# Notebook: building a binder against a BrnT family toxin

The target is a BrnT family toxin from Alphaproteobacteria. Every structure here is a model, and every verdict on binding is computed from a predicted interface, not measured.

Target sequence: MAEWDREKNRSNQAKHGVAFEDFERFNWEFAACFDIQCVDGEEREVWIGPIDDTLHVAVLTMRDDIERLISLRRATSREVELWRREF

The chemical problem is a mixed surface. The target's Glu29, Asp35, Glu43, Glu45, Asp65, Glu67 and Glu86 make the site strongly acidic, yet Trp28, Trp47, Met62 and Phe87 offer greasy and aromatic patches among those charges. A binder has to answer both. The starting design is a 94-residue minibinder that meets the site mostly with basic side chains, plus one aromatic, Tyr52.

Starting design: MKMKERAEFLKDIIEEIASEKFERVEAKLRKRRIGLVFYDEEGEEIDRISFYVSPKSVRFRLGDIKGKIDVDVENEEDLEEFKELVRELLELVQ

Computed backbone of the complex, before any changes:
């Protein structure tokens, strides 16, 4: 179960049109890790996977063994193509 | 093979190899993440190798060292290359 900052969720909706609550339906069975970033000393994971019928890009961090969702958006067509290469 | 089973299989391989060389090491699996954690004699974490499991590949990190390796778990050569990667990363653990 992922957690998130309420203000980050509002900002994400304004920016991307996607609510963090949608991540509860993220299908890990079809997820691929596309990048590992370090931002201000914090490791962030970039995962691509489906929510319902649409591939999304989720940026996560782990804090105290709990997933924290930082960003969620729909994948671009290029990112969909890259995801297909993992399958 | 389901992604959960793939992650569990790779975790077991990683843990087996690490435990041959380190007395105080633990492998933890969370979804598709495998954390290989090293402890000092006081039980404090001193280092970690992280693995992130995708359908055809595994990304990994040890400090500033990052990479990706393709691993078909049904291919013996791929598995041996993966095991060798794990051994090489273990040589870098302080």
């Amino acid at each position: 179960m992922a957690e998130w900052d309420r203000e980050k969720n509002r900002s994400n909706q304004a920016k991307h049109g996607v609510a963090f609550e949608d991540f509860e339906r993220f299908n890990w069975e079809f997820a691929a890790c596309f990048d590992i970033q370090c931002v201000d000393g914090e490791e962030r994971e970039v995962w691509i996977g489906p929510i319902d019928d649409t591939l999304h890009v989720a940026v996560l961090t782990m804090r105290d063994d709990i997933e924290r969702l930082i960003s969620l958006r729909r994948a671009t067509s290029r990112e969909v193509e890259l995801w297909r290469r993992e399958f | 093979m389901k992604m959960k089973e793939r992650a569990e299989f790779l975790k077991d391989i990683i843990e087996e190899i690490a435990s041959e060389k380190f007395e105080r090491v633990e492998a933890k699996l969370r979804k598709r993440r495998i954390g290989l954690v090293f402890y000092d004699e006081e039980g404090e974490e001193i280092d970690r190798i992280s693995f992130y499991v995708s359908p055809k590949s595994v990304r990994f990190r040890l400090g500033d060292i990052k990479g990706k390796i393709d691993v078909d778990v049904e291919n013996e050569e791929d598995l041996e290359e993966f095991k060798e990667l794990v051994r090489e990363l273990l040589e870098l653990v302080q």

## 1. Lysine 31 to arginine, lysine 56 to arginine

Both positions are in binder loops. Lys31 rests against the target's Trp28. Lys56 lies against Glu86 and Phe87, with a backbone hydrogen bond to Glu86 and a side-chain one to the backbone of Phe87.

The sequence containing both edits is predicted to bind the target more tightly, so both are carried forward.

Arg31 stays on Trp28 and adds a salt bridge with the target's Glu67, while Arg56 repeats the contacts of Lys56. The new salt bridge is a plausible source of the gain, though the edits are not separated.

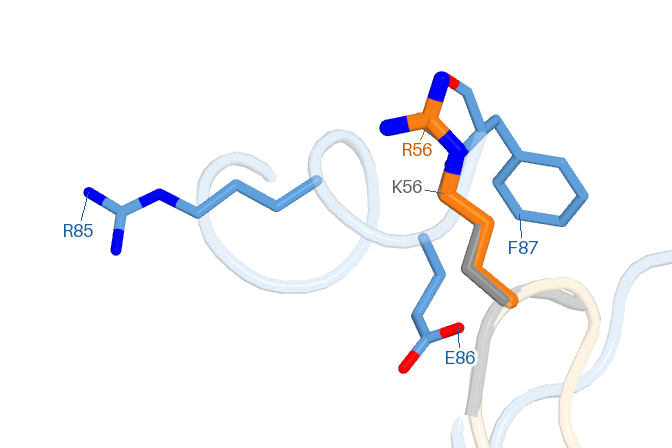
Close-up of lysine 56 to arginine, old side chain gray, new one orange, with the target's Arg85, Glu86 and Phe87 in blue. Dashes in these pictures mark polar contacts in a single prediction; the text goes by what most predictions agree on, which may be fewer bonds.

## 2. Methionine 3 to isoleucine, arginine 33 to glutamate

Met3, in the first helix, touches the target's Glu29 and holds it with a backbone hydrogen bond. Arg33, on a strand, lies against Glu45, Met62 and Glu67 and forms salt bridges with both glutamates.

This variant has been scored against the running best, and its predicted binding is judged far worse. Neither edit is kept.

Ile3 still touches Glu29 but loses the backbone bond, and Glu33 makes no lasting contact. Arg56 also drops its bond to Phe87. A likely reason is repulsion between Glu33 and the target's two glutamates.

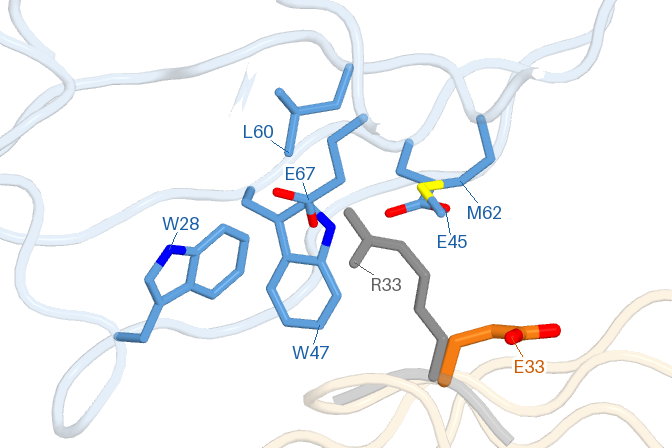
Close-up of arginine 33 to glutamate, with the target's Trp28, Glu45, Trp47, Leu60, Met62 and Glu67.

## 3. Tyrosine 52 to glutamate, arginine 61 to lysine

Both residues sit on binder strands. Tyr52 covers the target's Cys33, Ile36, Glu45 and Trp47 and hydrogen-bonds to Glu43. Arg61 lies against Ile36 and Glu43, with a salt bridge to the latter.

Together, tyrosine 52 to glutamate and arginine 61 to lysine are expected to weaken binding severely. The running best stands.

The model cannot place either new side chain with confidence, so there are no contacts to compare. Glutamate lacks tyrosine's aromatic ring, which may be what this patch misses.

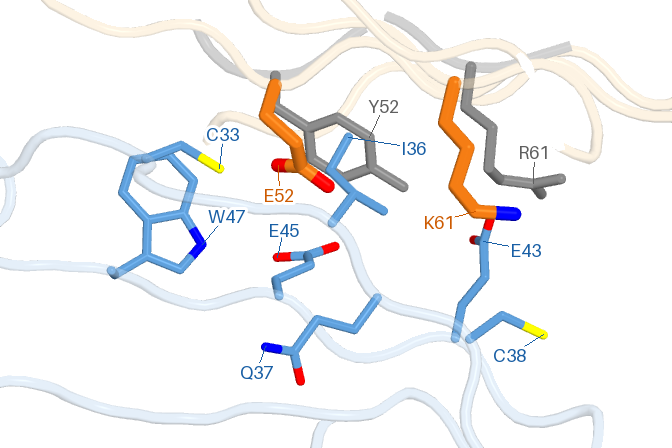
Close-up of tyrosine 52 to glutamate and arginine 61 to lysine, with the target's Cys33, Ile36, Gln37, Cys38, Glu43, Glu45 and Trp47.

## 4. Arginine 33 to serine, arginine 56 to lysine

Arg33 again starts with its salt bridges to the target's Glu45 and Glu67. Arg56 holds Glu86 and Phe87 from its loop.

Incorporating these two edits will, by prediction, leave affinity about where it was. They are not carried forward.

Ser33 makes only marginal contact with Glu45. Lys56 keeps everything except the side-chain bond to Phe87's backbone. Elsewhere, the binder's Ser50 gains a hydrogen bond to Glu43, and Arg59 reaches Ile36. These gains may offset the loss of two salt bridges, but the contacts do not settle it.

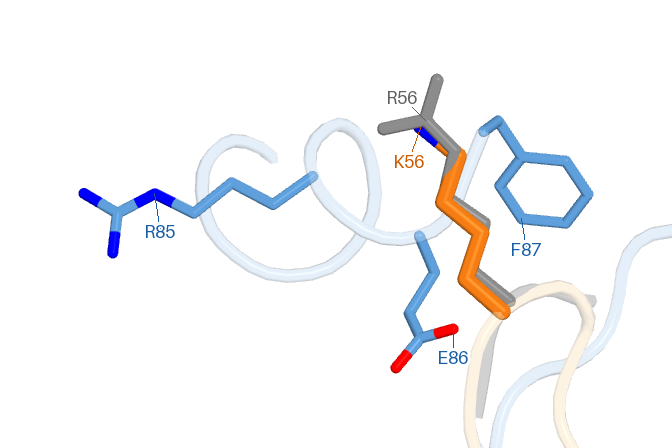
Close-up of arginine 56 to lysine, with the target's Arg85, Glu86 and Phe87.

## 5. Arginine 56 to leucine, lysine 68 to serine

Arg56 has the same contacts with Glu86 and Phe87 as before. Lys68, on the last strand, has only a slight contact with the target's Glu86.

The sequence containing leucine 56 and serine 68 is predicted to bind the target with nearly unchanged tightness. The running best stays as it is.

Leu56 keeps its backbone bond to Glu86 and its packing there, but leaves Phe87. Ser68 has no lasting contact. The surviving backbone bond may explain why so little changes.

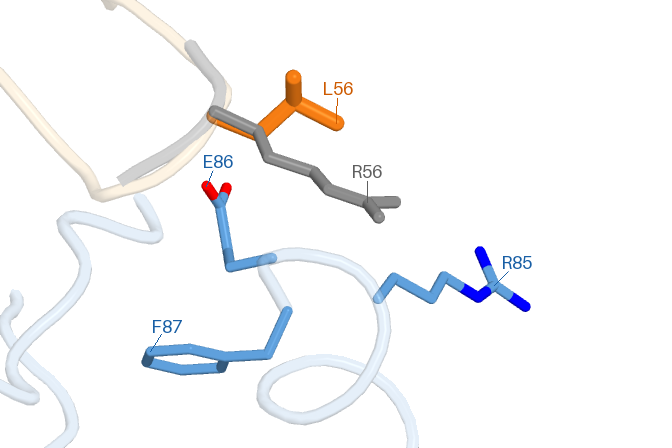
Close-up of arginine 56 to leucine, with the target's Arg85, Glu86 and Phe87.

## 6. Arginine 31 to glutamate, phenylalanine 60 to tryptophan

Arg31 covers the target's Trp28 and pairs with Glu67. Phe60, on a strand, only grazes Ile36.

This variant has been compared with the running best, and its predicted binding is judged worse. Both edits are dropped.

Glu31 still rests on Trp28 but loses the salt bridge, and Trp60 grazes Ile36 just as phenylalanine did. Arg33 loses its packing against Glu67, while the binder's Arg48 gains a salt bridge with Asp65. An acid at position 31 probably repels the target's Glu67.

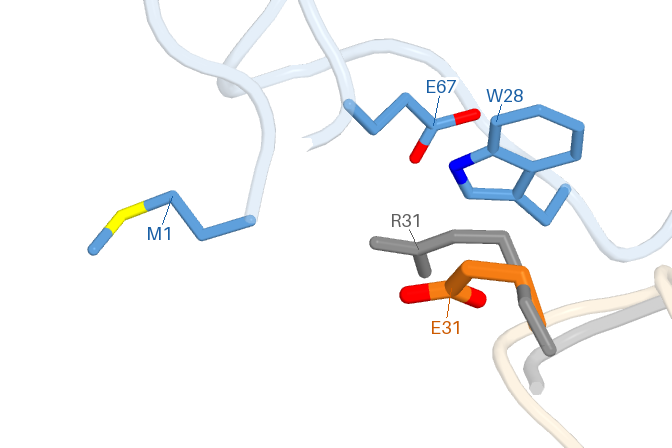
Close-up of arginine 31 to glutamate, with the target's Met1, Trp28 and Glu67.

## 7. Arginine 56 to threonine, arginine 59 to tyrosine

Arg56 sits at Glu86 and Phe87. Arg59, on a strand, lies along the target's Cys33, Phe34 and Asp35, and its side chain hydrogen-bonds to the backbone of the first two.

Together, arginine 56 to threonine and arginine 59 to tyrosine are expected to weaken binding by a large margin. Neither goes forward.

Thr56 keeps the backbone bond to Glu86 and adds side-chain hydrogen bonds to that residue, but leaves Phe87. Tyr59 covers the same stretch plus Ile36 and bonds to Asp35, yet loses both bonds to the target's backbone. That loss may matter most, though the edits are not separated.

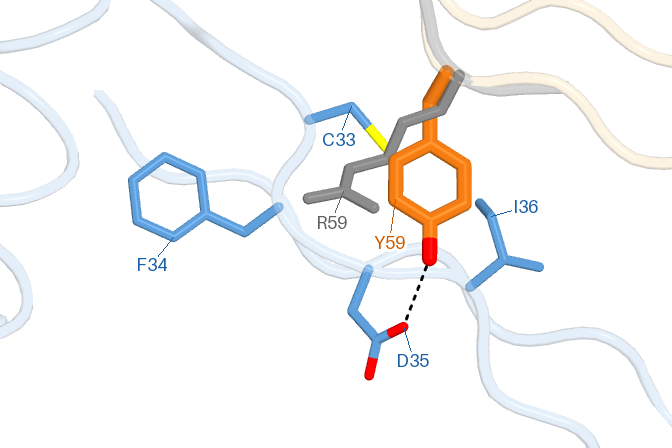
Close-up of arginine 59 to tyrosine, with the target's Cys33, Phe34, Asp35 and Ile36.

## 8. Arginine 33 to glutamate, arginine 61 to isoleucine

Arg33 has its two salt bridges, to the target's Glu45 and Glu67. Arg61 lies against Ile36 and pairs with Glu43.

Incorporating these edits will, by prediction, reduce affinity greatly. The running best is unchanged.

Glu33 again finds no lasting contact. Ile61 still covers Ile36 and Glu43 but cannot form a salt bridge. The variant gives up positive charge at two points facing target acids, a likely reason for the loss.

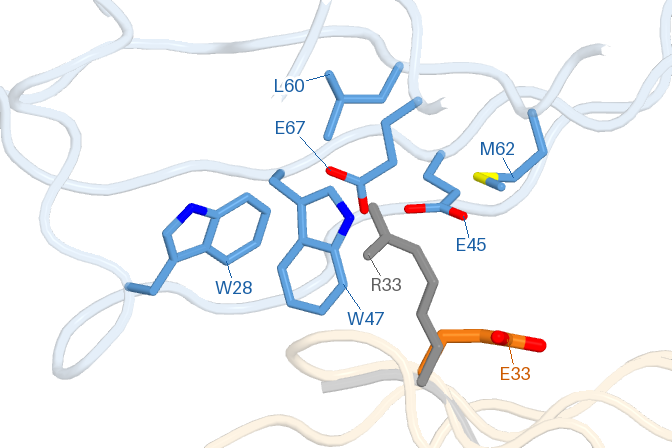
Close-up of arginine 33 to glutamate, with the target's Trp28, Glu45, Trp47, Leu60, Met62 and Glu67.

## 9. Arginine 32 to tyrosine, arginine 33 to asparagine

Arg32, in a loop, lies against the target's Trp28 and Trp47. Its neighbor Arg33 binds Glu45 and Glu67.

The sequence containing tyrosine 32 and asparagine 33 is predicted to bind the target far more loosely. Both edits are set aside.

Tyr32 keeps Trp28 but loses Trp47. Asn33 has a single hydrogen bond to Glu45. Arg30 picks up Glu67, and Arg56 loses its bond to Phe87. Serine at 33 came out about even in variant 4, so lost charge there is not a full explanation; the lost Trp47 contact may contribute.

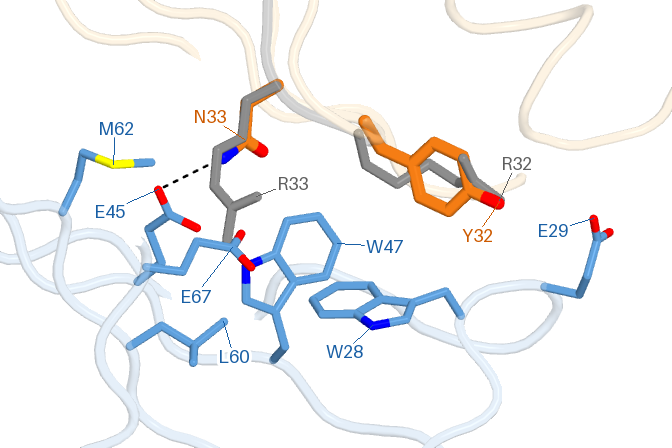
Close-up of arginine 33 to asparagine and arginine 32 to tyrosine, with the target's Trp28, Glu29, Glu45, Trp47, Leu60, Met62 and Glu67.

## 10. Methionine 3 to asparagine, serine 57 to threonine

Met3 touches the target's Glu29 and bonds to it through its backbone. Ser57, on a strand, hydrogen-bonds to Glu86.

This variant has been scored against the running best, and its predicted binding is judged better. Both edits are carried forward.

Asn3 repeats methionine's contacts. Thr57 keeps the bond to Glu86, adds a backbone bond and packs there too. Nearby, Lys4 gains a backbone bond to Glu29, Ser54 reaches Glu86, and Arg56 swaps its bond to Phe87's backbone for one to Arg85's. Arg33 loses its packing on Glu67. Threonine's larger side chain may help it cover Glu86.

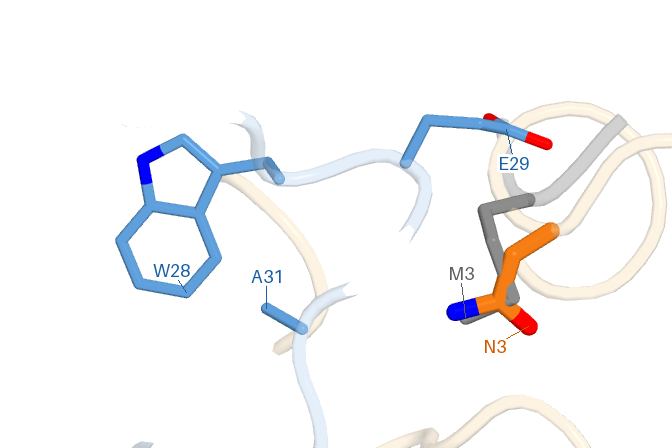
Close-up of methionine 3 to asparagine, with the target's Trp28, Glu29 and Ala31.

## 11. Tyrosine 52 to arginine, lysine 66 to tyrosine

Tyr52 covers the target's Cys33, Ile36, Glu45 and Trp47 and bonds to Glu43. Lys66, on the last strand, hydrogen-bonds through its side chain to the backbone of Ile36.

Together, tyrosine 52 to arginine and lysine 66 to tyrosine are expected to weaken binding greatly. The running best holds.

Arg52 covers the same four residues and adds salt bridges with Glu43 and Glu45. Tyr66 lies against Ile36 without the backbone bond. The contacts at position 52 look richer, so they do not explain the result; the missing aromatic ring is one possibility.

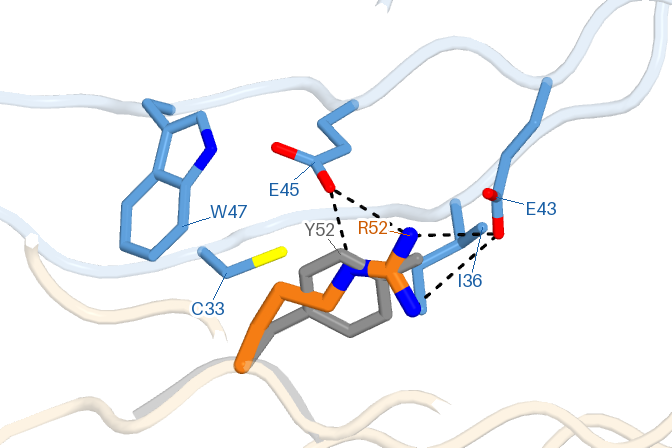
Close-up of tyrosine 52 to arginine, with the target's Cys33, Ile36, Glu43, Glu45 and Trp47.

## 12. Lysine 4 to arginine, arginine 56 to glutamate

Lys4, in the first helix, has a backbone bond to the target's Glu29. Arg56 packs against Glu86, bonds to it through its backbone, and reaches Arg85's backbone with its side chain.

Incorporating these edits will, by prediction, cut affinity sharply. Neither is kept.

Arg4 behaves like lysine. Glu56 keeps its hold on Glu86 but loses Arg85. Ser54 leaves Glu86, while Arg33 regains Glu67 and Lys66 gains Ile36. Like charges at Glu56 and the target's Glu86 probably repel.

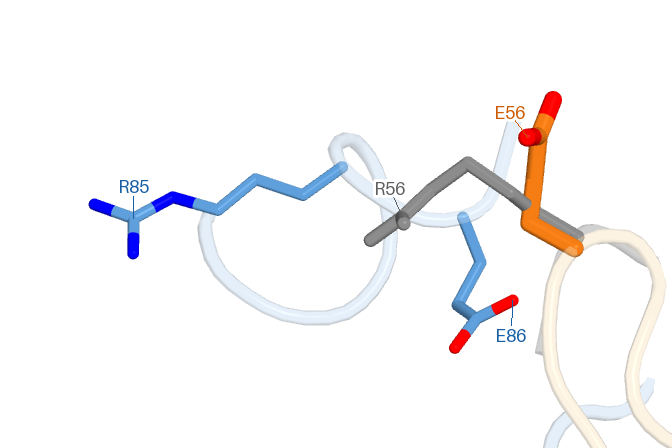
Close-up of arginine 56 to glutamate, with the target's Arg85 and Glu86.

## 13. Arginine 30 to phenylalanine, arginine 32 to leucine

Arg30, on the first strand, bonds to the backbone of the target's Asp65. Arg32 lies against Trp28 and Trp47 and pairs with Glu29.

The sequence containing phenylalanine 30 and leucine 32 is predicted to bind the target more tightly. Both edits are carried forward.

Phe30 turns to Met62 and Glu67, and Leu32 stays on both tryptophans. Asn3 now makes side-chain bonds to the backbone of Trp28, Glu29 and Ala31. Pro55 loses Ala32, and Arg56 loses Arg85. Greasy side chains plausibly suit Met62 and the tryptophans better than charged ones.

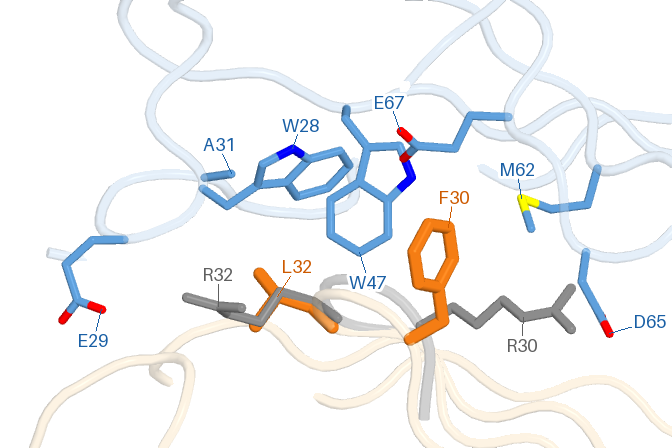
Close-up of arginine 32 to leucine and arginine 30 to phenylalanine, with the target's Trp28, Glu29, Ala31, Trp47, Met62, Asp65 and Glu67.

## 14. Lysine 4 to isoleucine, arginine 33 to tyrosine

Lys4 now has only a faint contact with the target's Glu29. Arg33 packs against Glu45, Met62 and Glu67, with both salt bridges in place.

This variant has been compared with the running best, and its predicted binding is judged far worse. The edits are dropped.

Ile4 is as faint as lysine. Tyr33 only grazes Glu45, and the binder's Lys28 gains a salt bridge with Asp65. Serine also lost the salt bridges in variant 4, without this penalty, so tyrosine's bulk may be part of the trouble.

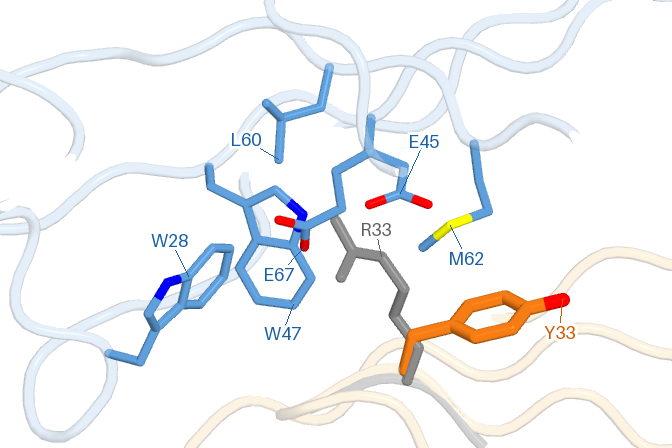
Close-up of arginine 33 to tyrosine, with the target's Trp28, Glu45, Trp47, Leu60, Met62 and Glu67.

## 15. Arginine 56 to asparagine, threonine 57 to serine

Arg56 packs against the target's Glu86 and bonds to it through its backbone. Thr57 also packs there, with one backbone and one side-chain bond.

Together, arginine 56 to asparagine and threonine 57 to serine are expected to leave binding about as it is. The running best is retained.

Asn56 keeps the backbone bond and adds a side-chain bond to Glu86's backbone. Ser57 keeps only its side-chain bond. Pro55 regains Ala32. Enough polar contact with Glu86 may survive to hold the balance.

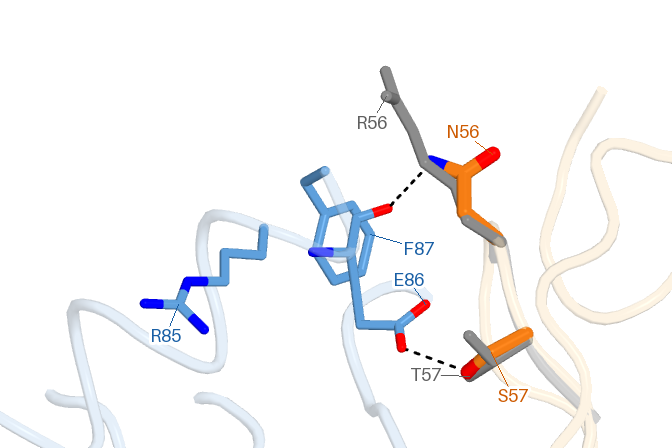
Close-up of arginine 56 to asparagine and threonine 57 to serine, with the target's Arg85, Glu86 and Phe87.

## 16. Leucine 32 to aspartate, proline 55 to glutamate

Leu32 lies against the target's Trp28 and Trp47. Pro55, in a loop, rests on Glu86 and Phe87.

Incorporating these edits will, by prediction, reduce affinity greatly. Neither is kept.

Asp32 still touches both tryptophans, and Glu55 keeps its contacts and adds a backbone bond to Glu86. However, Asn3 loses all three side-chain bonds to the target's backbone. Two new acids on an already acidic site are a likely cause.

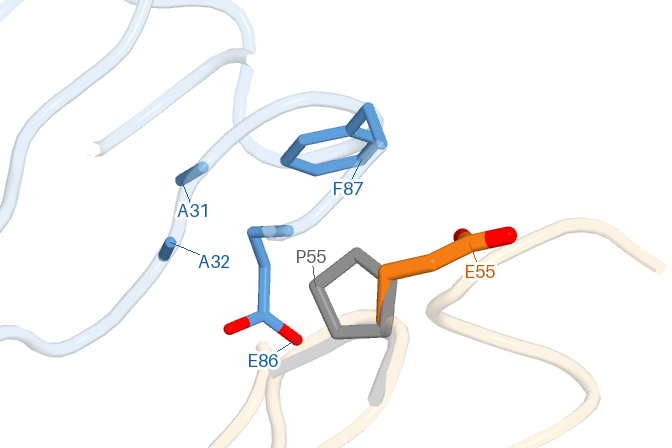
Close-up of proline 55 to glutamate, with the target's Ala31, Ala32, Glu86 and Phe87.

## The final design

The overall best is the design from variant 13, which carries arginine 31, arginine 56, asparagine 3, threonine 57, phenylalanine 30 and leucine 32. Its predicted binding is far better than the starting design's.

Final design: MKNKERAEFLKDIIEEIASEKFERVEAKLFRLRIGLVFYDEEGEEIDRISFYVSPRTVRFRLGDIKGKIDVDVENEEDLEEFKELVRELLELVQ

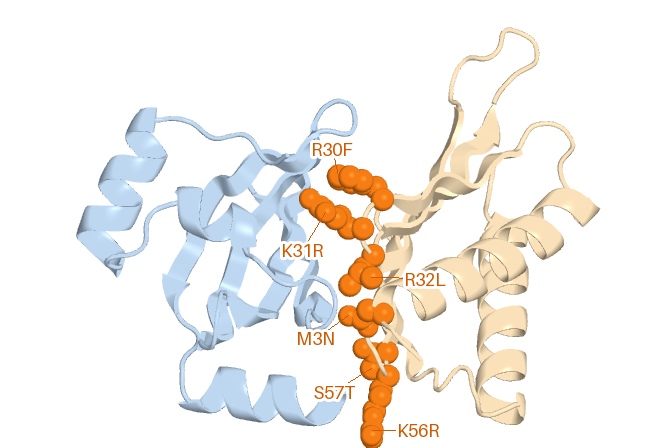
The whole final complex, target pale blue and binder pale orange, with the side chains that differ from the start as orange spheres.

## What this target wants from a binder

The predictions favor a binder that pairs basic side chains with the target's acids and greasy ones with its exposed hydrophobic patches. Because edits came in twos, most of these lessons stay provisional.

At position 31, arginine is favored: it can cover Trp28 and pair with Glu67, and the variant with glutamate there fares worse. At 30 and 32, phenylalanine and leucine suit Met62 and the two tryptophans; the variants with tyrosine or aspartate at 32 do poorly.

Position 52 appears to want its tyrosine, since variants with either an acid or a base there are far worse. Arginine is the safest choice at 59 and 61, where every variant that replaces it loses heavily, always alongside another edit. Arginine also serves well at 33, facing Glu45 and Glu67. Serine may be tolerated there, but the variants with glutamate, asparagine or tyrosine are much weaker.

At the Glu86 end, position 56 is forgiving: variants with lysine, leucine or asparagine hold about even, while glutamate appears in a far weaker one. Threonine 57 and asparagine 3 belong to the best design, but their separate worth is unproven.

Above all, the predictions advise against adding acids to the binder's face. Every variant that does so is expected to bind less well, even when the new side chain still touches the target. A longer list of contacts is no guarantee either, as arginine at 52 shows.